The antibody Fv covered a mostly helical surface of a bacterial HMA domain-containing protein: two helical stretches and their adjoining loops, one rich in basic side chains, the other bearing acidic and small residues. Every structure here was predicted, and each verdict on binding came from scoring those computed interfaces, not from measurement.

Target sequence: MEGTTMVETILRVDGMMCGMCESHINDVVRKTARVNKVTSSHTKGETVIVSEQPVDVETLKAAIAETGYTVTGVQTRPYEKKGFFSFLKK

Starting design: VH: EVQLLESGGGLVQPGGSLRLSCAASGFTFSDYMMAWVRQAPGKGLEWVSRIIRGGRYTHYADSVKGRFTISRDNSKNTLYLQMNSLRAEDTAVYYCAGEPFYSPGGSRGSLSLTIEHWGQGTLVTVSS VL: DIQMTQSPSSLSASVGDRVTITCRASQSISSDLAWYQQKPGKAPKLLIYKASSLHTGVPSRFSGSGSGTEFSLTISGLQPDDFATYYCQQDYNAPVTFGQGTKVEIK

In silico complex, binder last:
């Protein structure tokens, strides 16, 4: 049987001005979608979501908007788990 | 006094449909996320579905996705659950549930999925 | 999904006893845990939210503790009104999930 193929969803998020905003957005994502990992960066204005299934982007946008932040862009791509060897190539 | 009053339960055959309603009073309905939680006879609690304050975000348990539809009418202070393609395993008491959206103080980071208000429940029995 | 496991499944106790119910999460949920009380034929009732905060109107003999993966509900000085089934619930990740319940019975 094939293993689970993960998905990476990158949200461009306006209104994220500090580290507390990062935690706030991460909390919203975790509580409103099935995700394995979420990381937000206020300096990049991005939230990166790793999940086993594609997230419902329209639902996430609505949940984030309810909290006062705005998603202005979405990109979805396959996620590749990084191994020890990948670490060494950096 | 907070009150959530469910209605629309009953006996239905497998493959049938029911629509549950929940009339809310005693709190600002439009400020709450609303949910349905069910409890099969003699069993524990199972979350079924959630809808945010504005109604644009809905989320479903895998066991009901594609069959059930949650909706709300904030002008009528009413929550709904449309249940289609019912199965024997859907037999349960269905509770209307009120979840605060923000803790006191109105902080953006205060999203809560804790159920503060519970209805008395309405029984749905799916049986041949 | 985060699995919540309660122990014990049931217990017998006398009025005046101190009882402790535990709840274990399959992964860290920080302090995003609630406790509910349910009496037969009745809706559940919120006791504790955020692991240790007592909901309005709940007697002070109820207390909650824990963070991460292990949590406890303690009833100090058990009263006749406390014989019920207790559920924990995580609200850290969607979907919200409940423990299987702990029935507290009169000895």
């Amino acid at each position: 049987m094939e293993g689970t193929t993960m998905v990476e969803t990158i949200l461009r998020v306006d209104g994220m001005m500090c580290g507390m905003c990062e935690s706030h957005i991460n909390d919203v994502v975790r509580k409103t979608a099935r995700v394995n990992k979420v990381t937000s960066s206020h300096t990049k204005g991005e939230t990166v979501i790793v999940s086993e299934q594609p997230v419902d982007v329209e639902t996430l946008k609505a949940a984030i908007a309810e909290t006062g932040y705005t998603v202005t862009g979405v990109q979805t791509r396959p996620y590749e788990k990084k191994g020890f060897f990948s670490f060494l190539k950096k | 006094e907070v009150q959530l009053l469910e209605s629309g339960g009953g006996l239905v055959q497998p493959g049938g449909s029911l629509r549950l309603s929940c009339a809310a009073s005693g709190f600002t309905f439009s400020d709450y996320m609303m949910a349905w939680v069910r409890q099969a006879p003699g069993k524990g609690l199972e979350w079924v579905s959630r809808i945010i304050r504005g109604g644009r975000y809905t989320h479903y348990a895998d066991s009901v996705k594609g069959r059930f539809t949650i909706s709300r009418d904030n002008s009528k202070n009413t929550l709904y659950l449309q249940m289609n393609s019912l199965r024997a395993e859907d037999t349960a008491v269905y509770y209307c549930a009120g979840e605060p959206f923000y803790s006191p103080g109105g902080s953006r980071g205060s999203l809560s999925l804790t159920i503060e208000h519970w209805g008395q429940g309405t029984l749905v029995t799916v049986s041949s | 999904d985060i699995q919540m496991t309660q122990s014990p499944s049931s217990l017998s106790a006398s009025v005046g006893d101190r009882v402790t119910i535990t709840c274990r999460a399959s992964q860290s949920i920080s302090s995003d845990l609630a406790w509910y009380q349910q009496k037969p034929g009745k809706a559940p009732k919120l006791l504790i939210y955020k692991a240790s905060s007592l909901h309005t109107g709940v007697p002070s003999r109820f207390s909650g503790s824990g963070s991460g993966t292990e949590f406890s509900l303690t009833i100090s000085g058990l009263q006749p009104d406390d014989f019920a089934t207790y559920y924990c619930q995580q609200d850290y990740n969607a979907p919200v999930t409940f423990g299987q319940g702990t029935k507290v019975e009169i000895k």

Residues are numbered sequentially along each chain. Initially, the heavy CDR-H2 loop lay against target Thr32, Thr59 and Glu66, while light CDR-L3 met target Arg30, Lys31 and Arg34. Below, antibody residues are marked heavy or light.

## Round 1: heavy 52

The opening mutation put leucine in place of heavy Ile52, which rested against target Glu66. It was predicted to be beneficial and became the running best. Leucine reached target Ala62 and Ala63 as well, while heavy Tyr57 shifted from target Thr32 toward Glu58 and Ala62. Broader nonpolar contact with this helix probably helped.

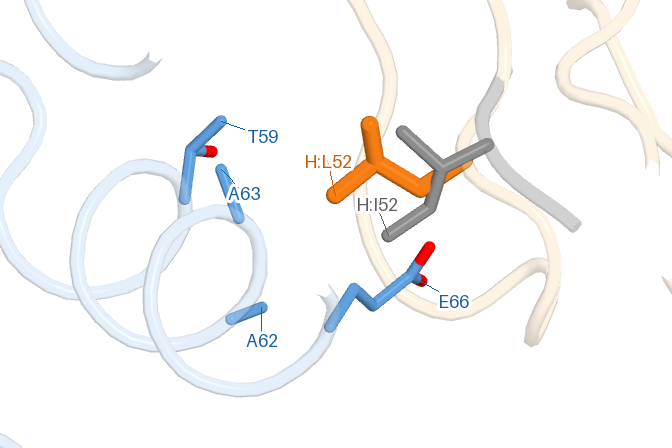
Leucine (orange) in place of heavy Ile52 (gray), with target Thr59, Ala62, Ala63 and Glu66 in blue. These views use one predicted model apiece and draw its polar contacts as dashes; the text follows the consensus of the predictions, so the two can differ.

## Round 2: light 92 and 93

Tryptophan went in place of light Tyr92, which lay against target Arg30 and hydrogen-bonded to it through its backbone, and glycine in place of light Asn93, which grazed target Arg30 and Val35. The pair ranked better and was kept. Tryptophan preserved tyrosine's contacts, light Asp32 gained a salt bridge to target Lys31, and heavy Tyr57 returned to target Thr32. A larger ring or a more flexible backbone may have settled the loop, but neither was tested alone.

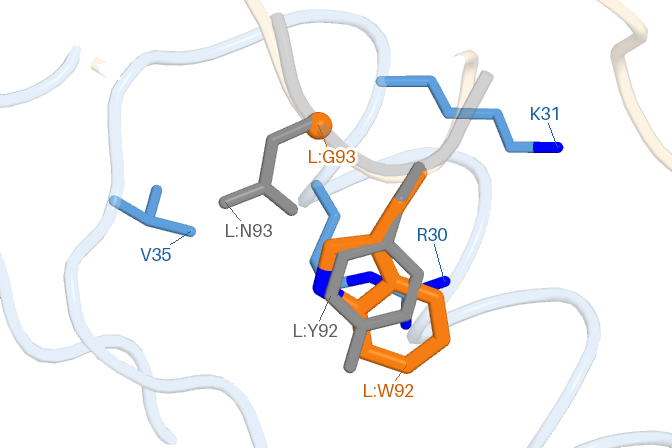
Tryptophan and glycine in place of light Tyr92 and Asn93, with target Arg30, Lys31 and Val35.

## Round 3: light 93

Next came proline in place of light Gly93, which only brushed target Arg30. This was predicted to be strongly deleterious and was dropped. No reliable binding pose emerged. Proline's rigid backbone may have distorted the neighbouring residues that hydrogen-bonded to the target.

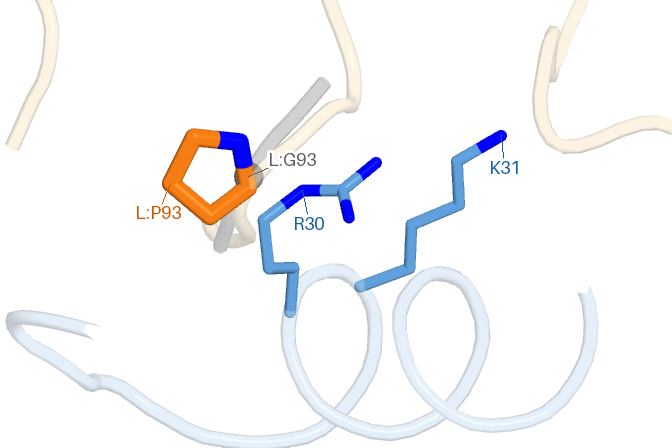
Proline in place of light Gly93, laid onto the earlier pose beside target Arg30 and Lys31.

## Round 4: heavy 57 and 109

This round put proline in place of heavy Tyr57 and methionine in place of heavy Gly109. The tyrosine had touched target Thr32 and Thr59, hydrogen-bonding to the former's backbone, and the glycine had shared a backbone hydrogen bond with target Thr67. Together they were expected to help, and both were carried forward.

Neither new residue made much contact. However, heavy Arg50 gained a hydrogen bond to the backbone of target Lys31, and heavy Arg56 a salt bridge to target Asp56. The benefit may therefore have been indirect, through a repositioned CDR-H2.

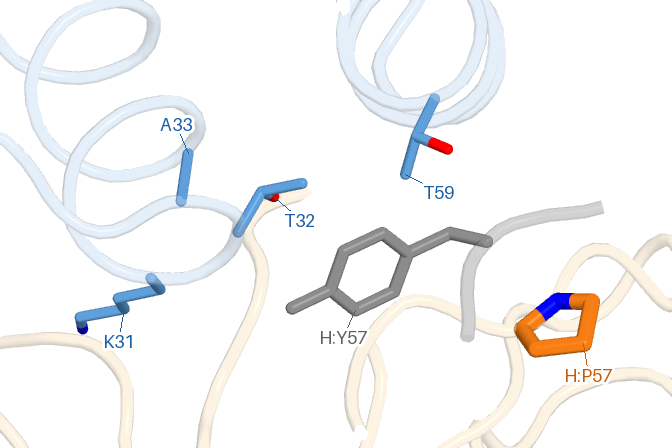
Proline in place of heavy Tyr57, with target Lys31, Thr32, Ala33 and Thr59.

## Round 5: heavy 52 and 111

Isoleucine in place of heavy Leu52, which covered target Ala62, Ala63 and Glu66, accompanied phenylalanine in place of heavy Leu111, which touched target Val28. The combination was predicted to be neutral, so the running best stood. Here isoleucine matched leucine's contacts, while phenylalanine added target Thr67 and a backbone hydrogen bond to target Lys31. The contacts did not explain the lack of gain.

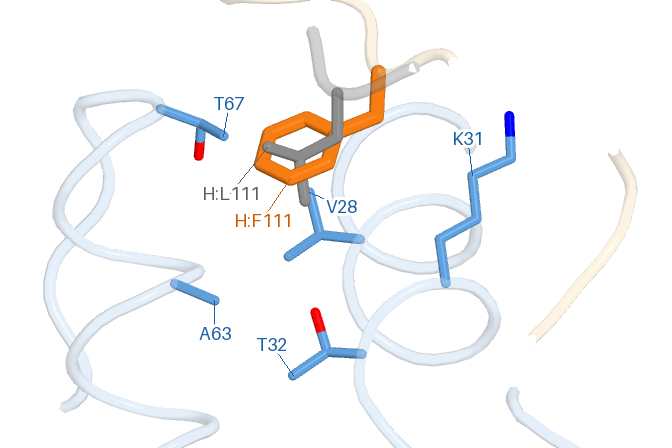
Phenylalanine in place of heavy Leu111, with target Val28, Lys31 and Thr67.

## Round 6: heavy 54 and light 95

Glutamate went in place of both heavy Gly54, whose backbone hydrogen-bonded to target Glu66, and light Pro95, which leaned on target Arg34. The variant ranked far worse and was discarded. Light Glu95 formed a salt bridge with that arginine, but heavy Glu54 found no stable partner and heavy Leu52 lost its helix contacts. Repulsion from target Glu66 was a plausible cause, though losing the proline could also have mattered.

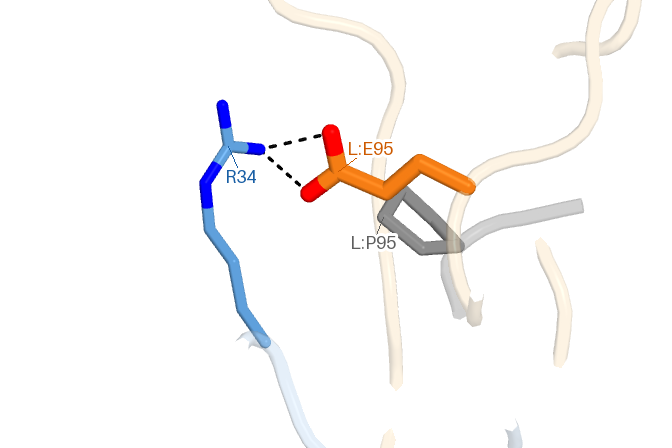
Glutamate in place of light Pro95, with target Arg34.

## Round 7: heavy 52 and light 94

Isoleucine in place of heavy Leu52, on target Ala62, Ala63 and Glu66, now came with phenylalanine in place of light Ala94, which nestled against target Lys31, Thr32 and Ala33 and bonded backbone to backbone with target Arg30. These mutations were expected to hurt and were not kept. Phenylalanine added contact with target Arg34, but isoleucine missed target Ala63 and heavy Arg56 left target Ala62. The bulky ring, the altered branching or both may have loosened CDR-H2.

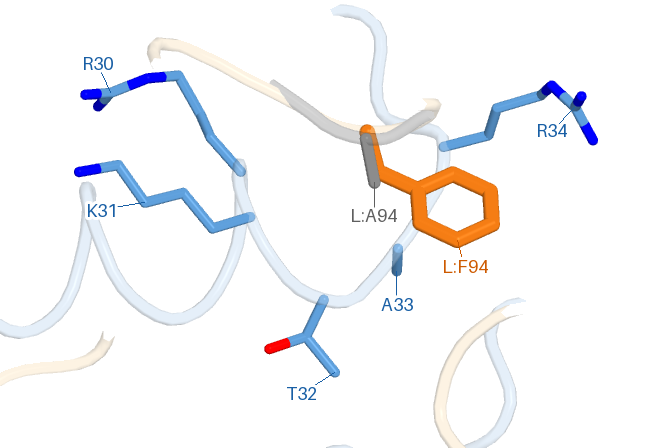
Phenylalanine in place of light Ala94, with target Arg30 through Arg34.

## Round 8: heavy 113

Phenylalanine was tried in place of heavy Leu113, which lay along target Lys31. It ranked about the same, and leucine stayed. The ring still met that lysine, as heavy Leu111 now did, while heavy Arg50 and light Ala94 lost contacts with it. Gains and losses probably cancelled.

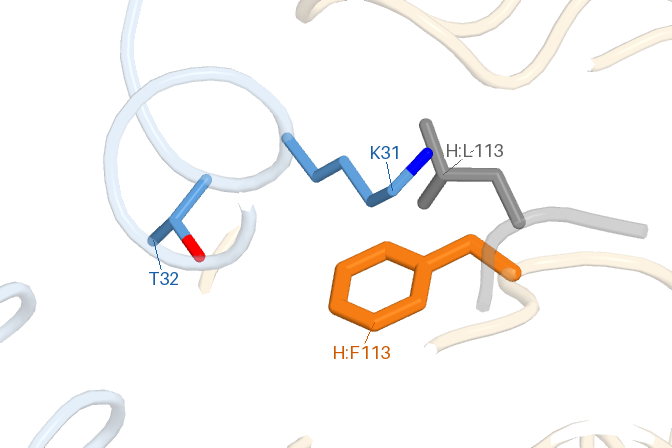
Phenylalanine in place of heavy Leu113, with target Lys31 and Thr32.

## Round 9: heavy 52

Asparagine in place of heavy Leu52 changed the side chain facing target Ala62, Ala63 and Glu66. Predicted to be deleterious, it was set aside. Asparagine only skimmed the glutamate, and heavy Arg53 and Gly54 lost their hydrogen bonds to it. Since asparagine is polar but similar in shape, this suggested that hydrophobic packing held those neighbours in position.

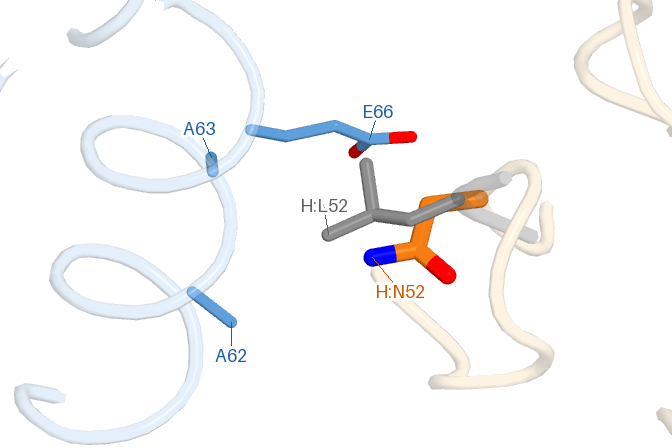
Asparagine in place of heavy Leu52, with target Ala62, Ala63 and Glu66.

## Round 10: heavy 113

Tyrosine went in place of heavy Leu113, against target Lys31. The prediction was neutral, leaving the running best unchanged. Tyrosine kept the contact and light Asp91 gained a salt bridge to the lysine, but light Ala94 lost some packing. The lysine's hydrocarbon stem apparently accepted either aliphatic or aromatic cover.

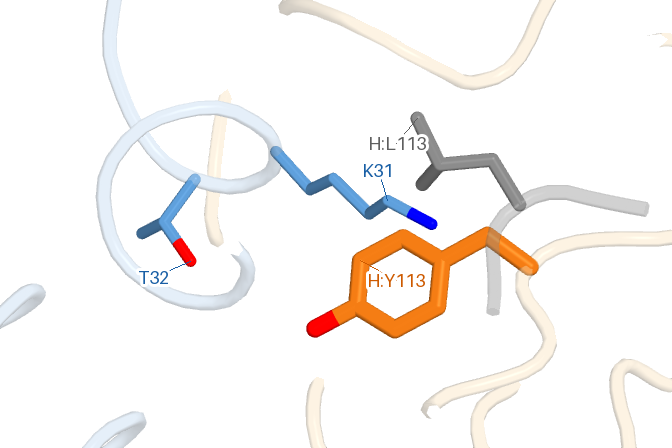
Tyrosine in place of heavy Leu113, with target Lys31 and Thr32.

## Round 11: heavy 53

This mutation put asparagine in place of heavy Arg53, which held target Glu66 through a salt bridge and hydrogen bonds involving both backbones. It ranked worse, so arginine remained. Asparagine touched the glutamate without those bonds, and heavy Leu52 lost contact with it. Arginine's charge and reach likely both counted.

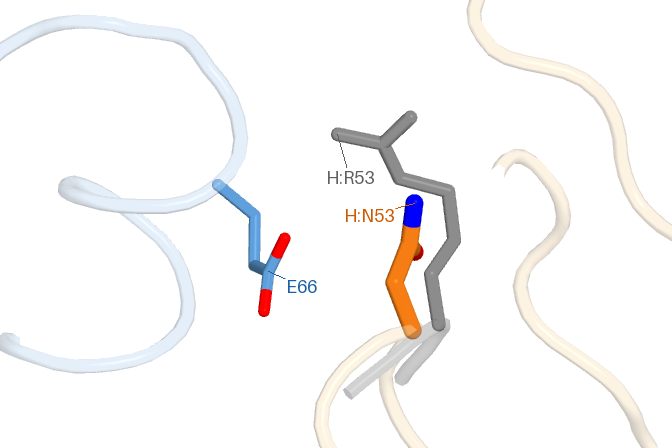
Asparagine in place of heavy Arg53, with target Glu66.

## Round 12: heavy 108 and light 95

Serine went in place of heavy Arg108, which hydrogen-bonded to the backbone of target Gly68 and rested on target Tyr69, and alanine in place of light Pro95, beside target Arg34. The pair was expected to hurt badly and was rejected. The complex could not be modelled confidently. Trimming side chains at two separate patches may have removed too much support, though their shares were unknown.

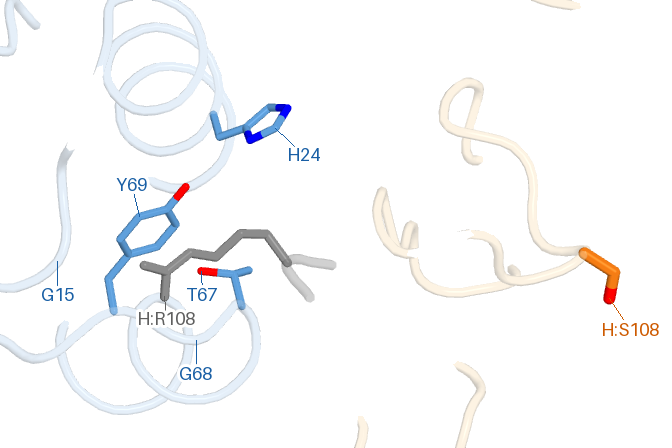
Serine in place of heavy Arg108, laid onto the earlier pose near target His24, Thr67, Gly68 and Tyr69.

## Round 13: heavy 52 and light 95

Tyrosine in place of heavy Leu52, over target Ala62, Ala63 and Glu66, was paired with asparagine in place of light Pro95, against target Arg34. The result ranked worse and was not adopted. Tyrosine lay on target Thr32 instead, asparagine scarcely reached target Arg34, and heavy Arg50 and Arg53 lost hydrogen bonds. The ring was perhaps too large for leucine's site, although either mutation could have contributed.

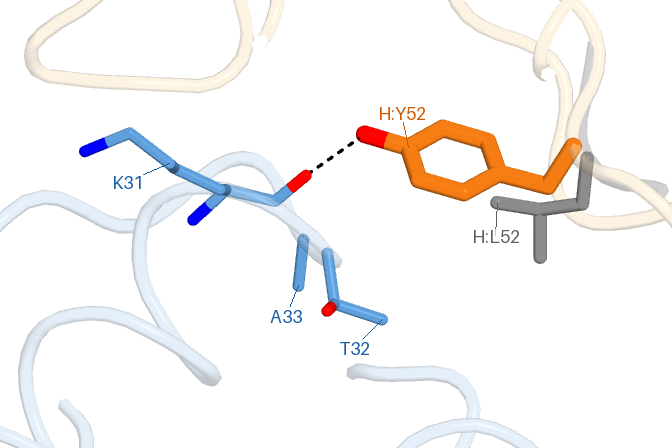
Tyrosine in place of heavy Leu52, with the old binder laid onto the new pose near target Lys31, Thr32 and Ala33.

## Round 14: heavy 50 and 52

Tyrosine went in place of heavy Arg50, which hydrogen-bonded to the backbone of target Lys31, and valine in place of heavy Leu52, on target Ala62, Ala63 and Glu66. This was predicted to be highly deleterious, and neither was kept. Neither new residue held a lasting contact, and heavy Arg53 and Gly54 lost their hydrogen bonds to target Glu66. Removing a bond while shortening a packing side chain probably unseated the loop.

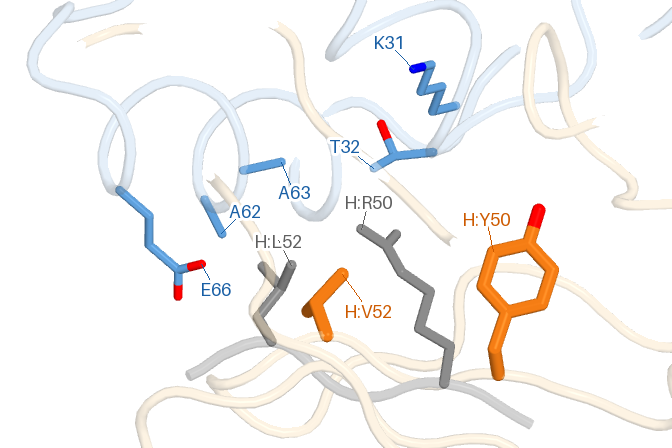
Tyrosine and valine in place of heavy Arg50 and Leu52, with target Lys31, Ala62, Ala63 and Glu66.

## Round 15: heavy 54

Serine was tried in place of heavy Gly54, whose backbone bonded to target Glu66. It was expected to make little difference, so glycine stayed. Serine kept that bond and added another to the same glutamate, while heavy Arg56 slipped off target Ala62. The extra bond may have offered little over hydrogen bonding with water.

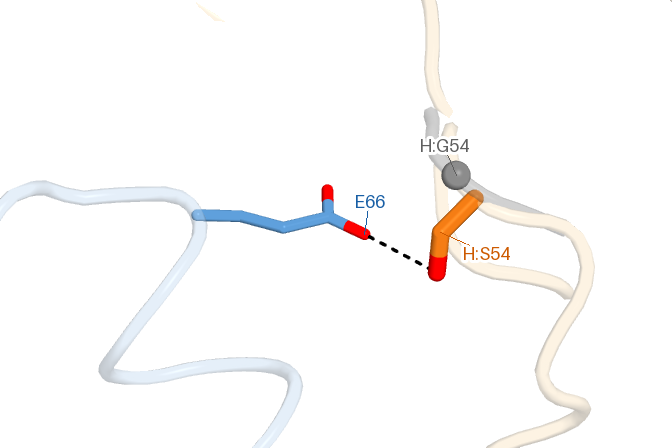
Serine in place of heavy Gly54, with target Glu66.

## The design and its interface

The overall best emerged in round 4 and ranked far better than the start, with a confidently predicted interface. It carried heavy Leu52, Pro57 and Met109, and light Trp92 and Gly93.

Final design: VH: EVQLLESGGGLVQPGGSLRLSCAASGFTFSDYMMAWVRQAPGKGLEWVSRILRGGRPTHYADSVKGRFTISRDNSKNTLYLQMNSLRAEDTAVYYCAGEPFYSPGGSRMSLSLTIEHWGQGTLVTVSS VL: DIQMTQSPSSLSASVGDRVTITCRASQSISSDLAWYQQKPGKAPKLLIYKASSLHTGVPSRFSGSGSGTEFSLTISGLQPDDFATYYCQQDWGAPVTFGQGTKVEIK

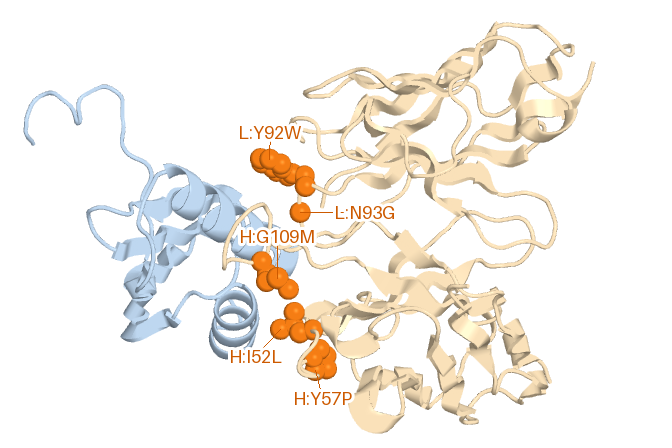
The whole final complex, with the target pale blue, the binder pale orange and the side chains that differ from the start as orange spheres.

On the target's acidic side, the predictions favored a medium-sized hydrophobic residue, preferably leucine, at heavy 52, arginine at heavy 53 to pair with target Glu66, and glycine or serine at heavy 54. Heavy Arg56 and Arg108 reached the flanking loops, though neither was varied alone.

On the basic side, they favored a CDR-L3 able to offer backbone hydrogen bonds to target Arg30 and Lys31, with heavy Arg50 alongside. The best design had an aromatic at light 92, small residues at 93 and 94, and proline at 95, although that evidence came mostly from paired mutations. Heavy 113 accepted leucine or an aromatic ring.

The predictions argued against proline at light 93 and asparagine at heavy 52 or 53. Less certainly, they disfavored acid at heavy 54, valine or tyrosine at heavy 52, bulk at light 94, and replacing heavy Arg50, heavy Arg108 or light Pro95. Keeping CDR-H2 seated on target Glu66 appeared to matter more than adding contacts elsewhere.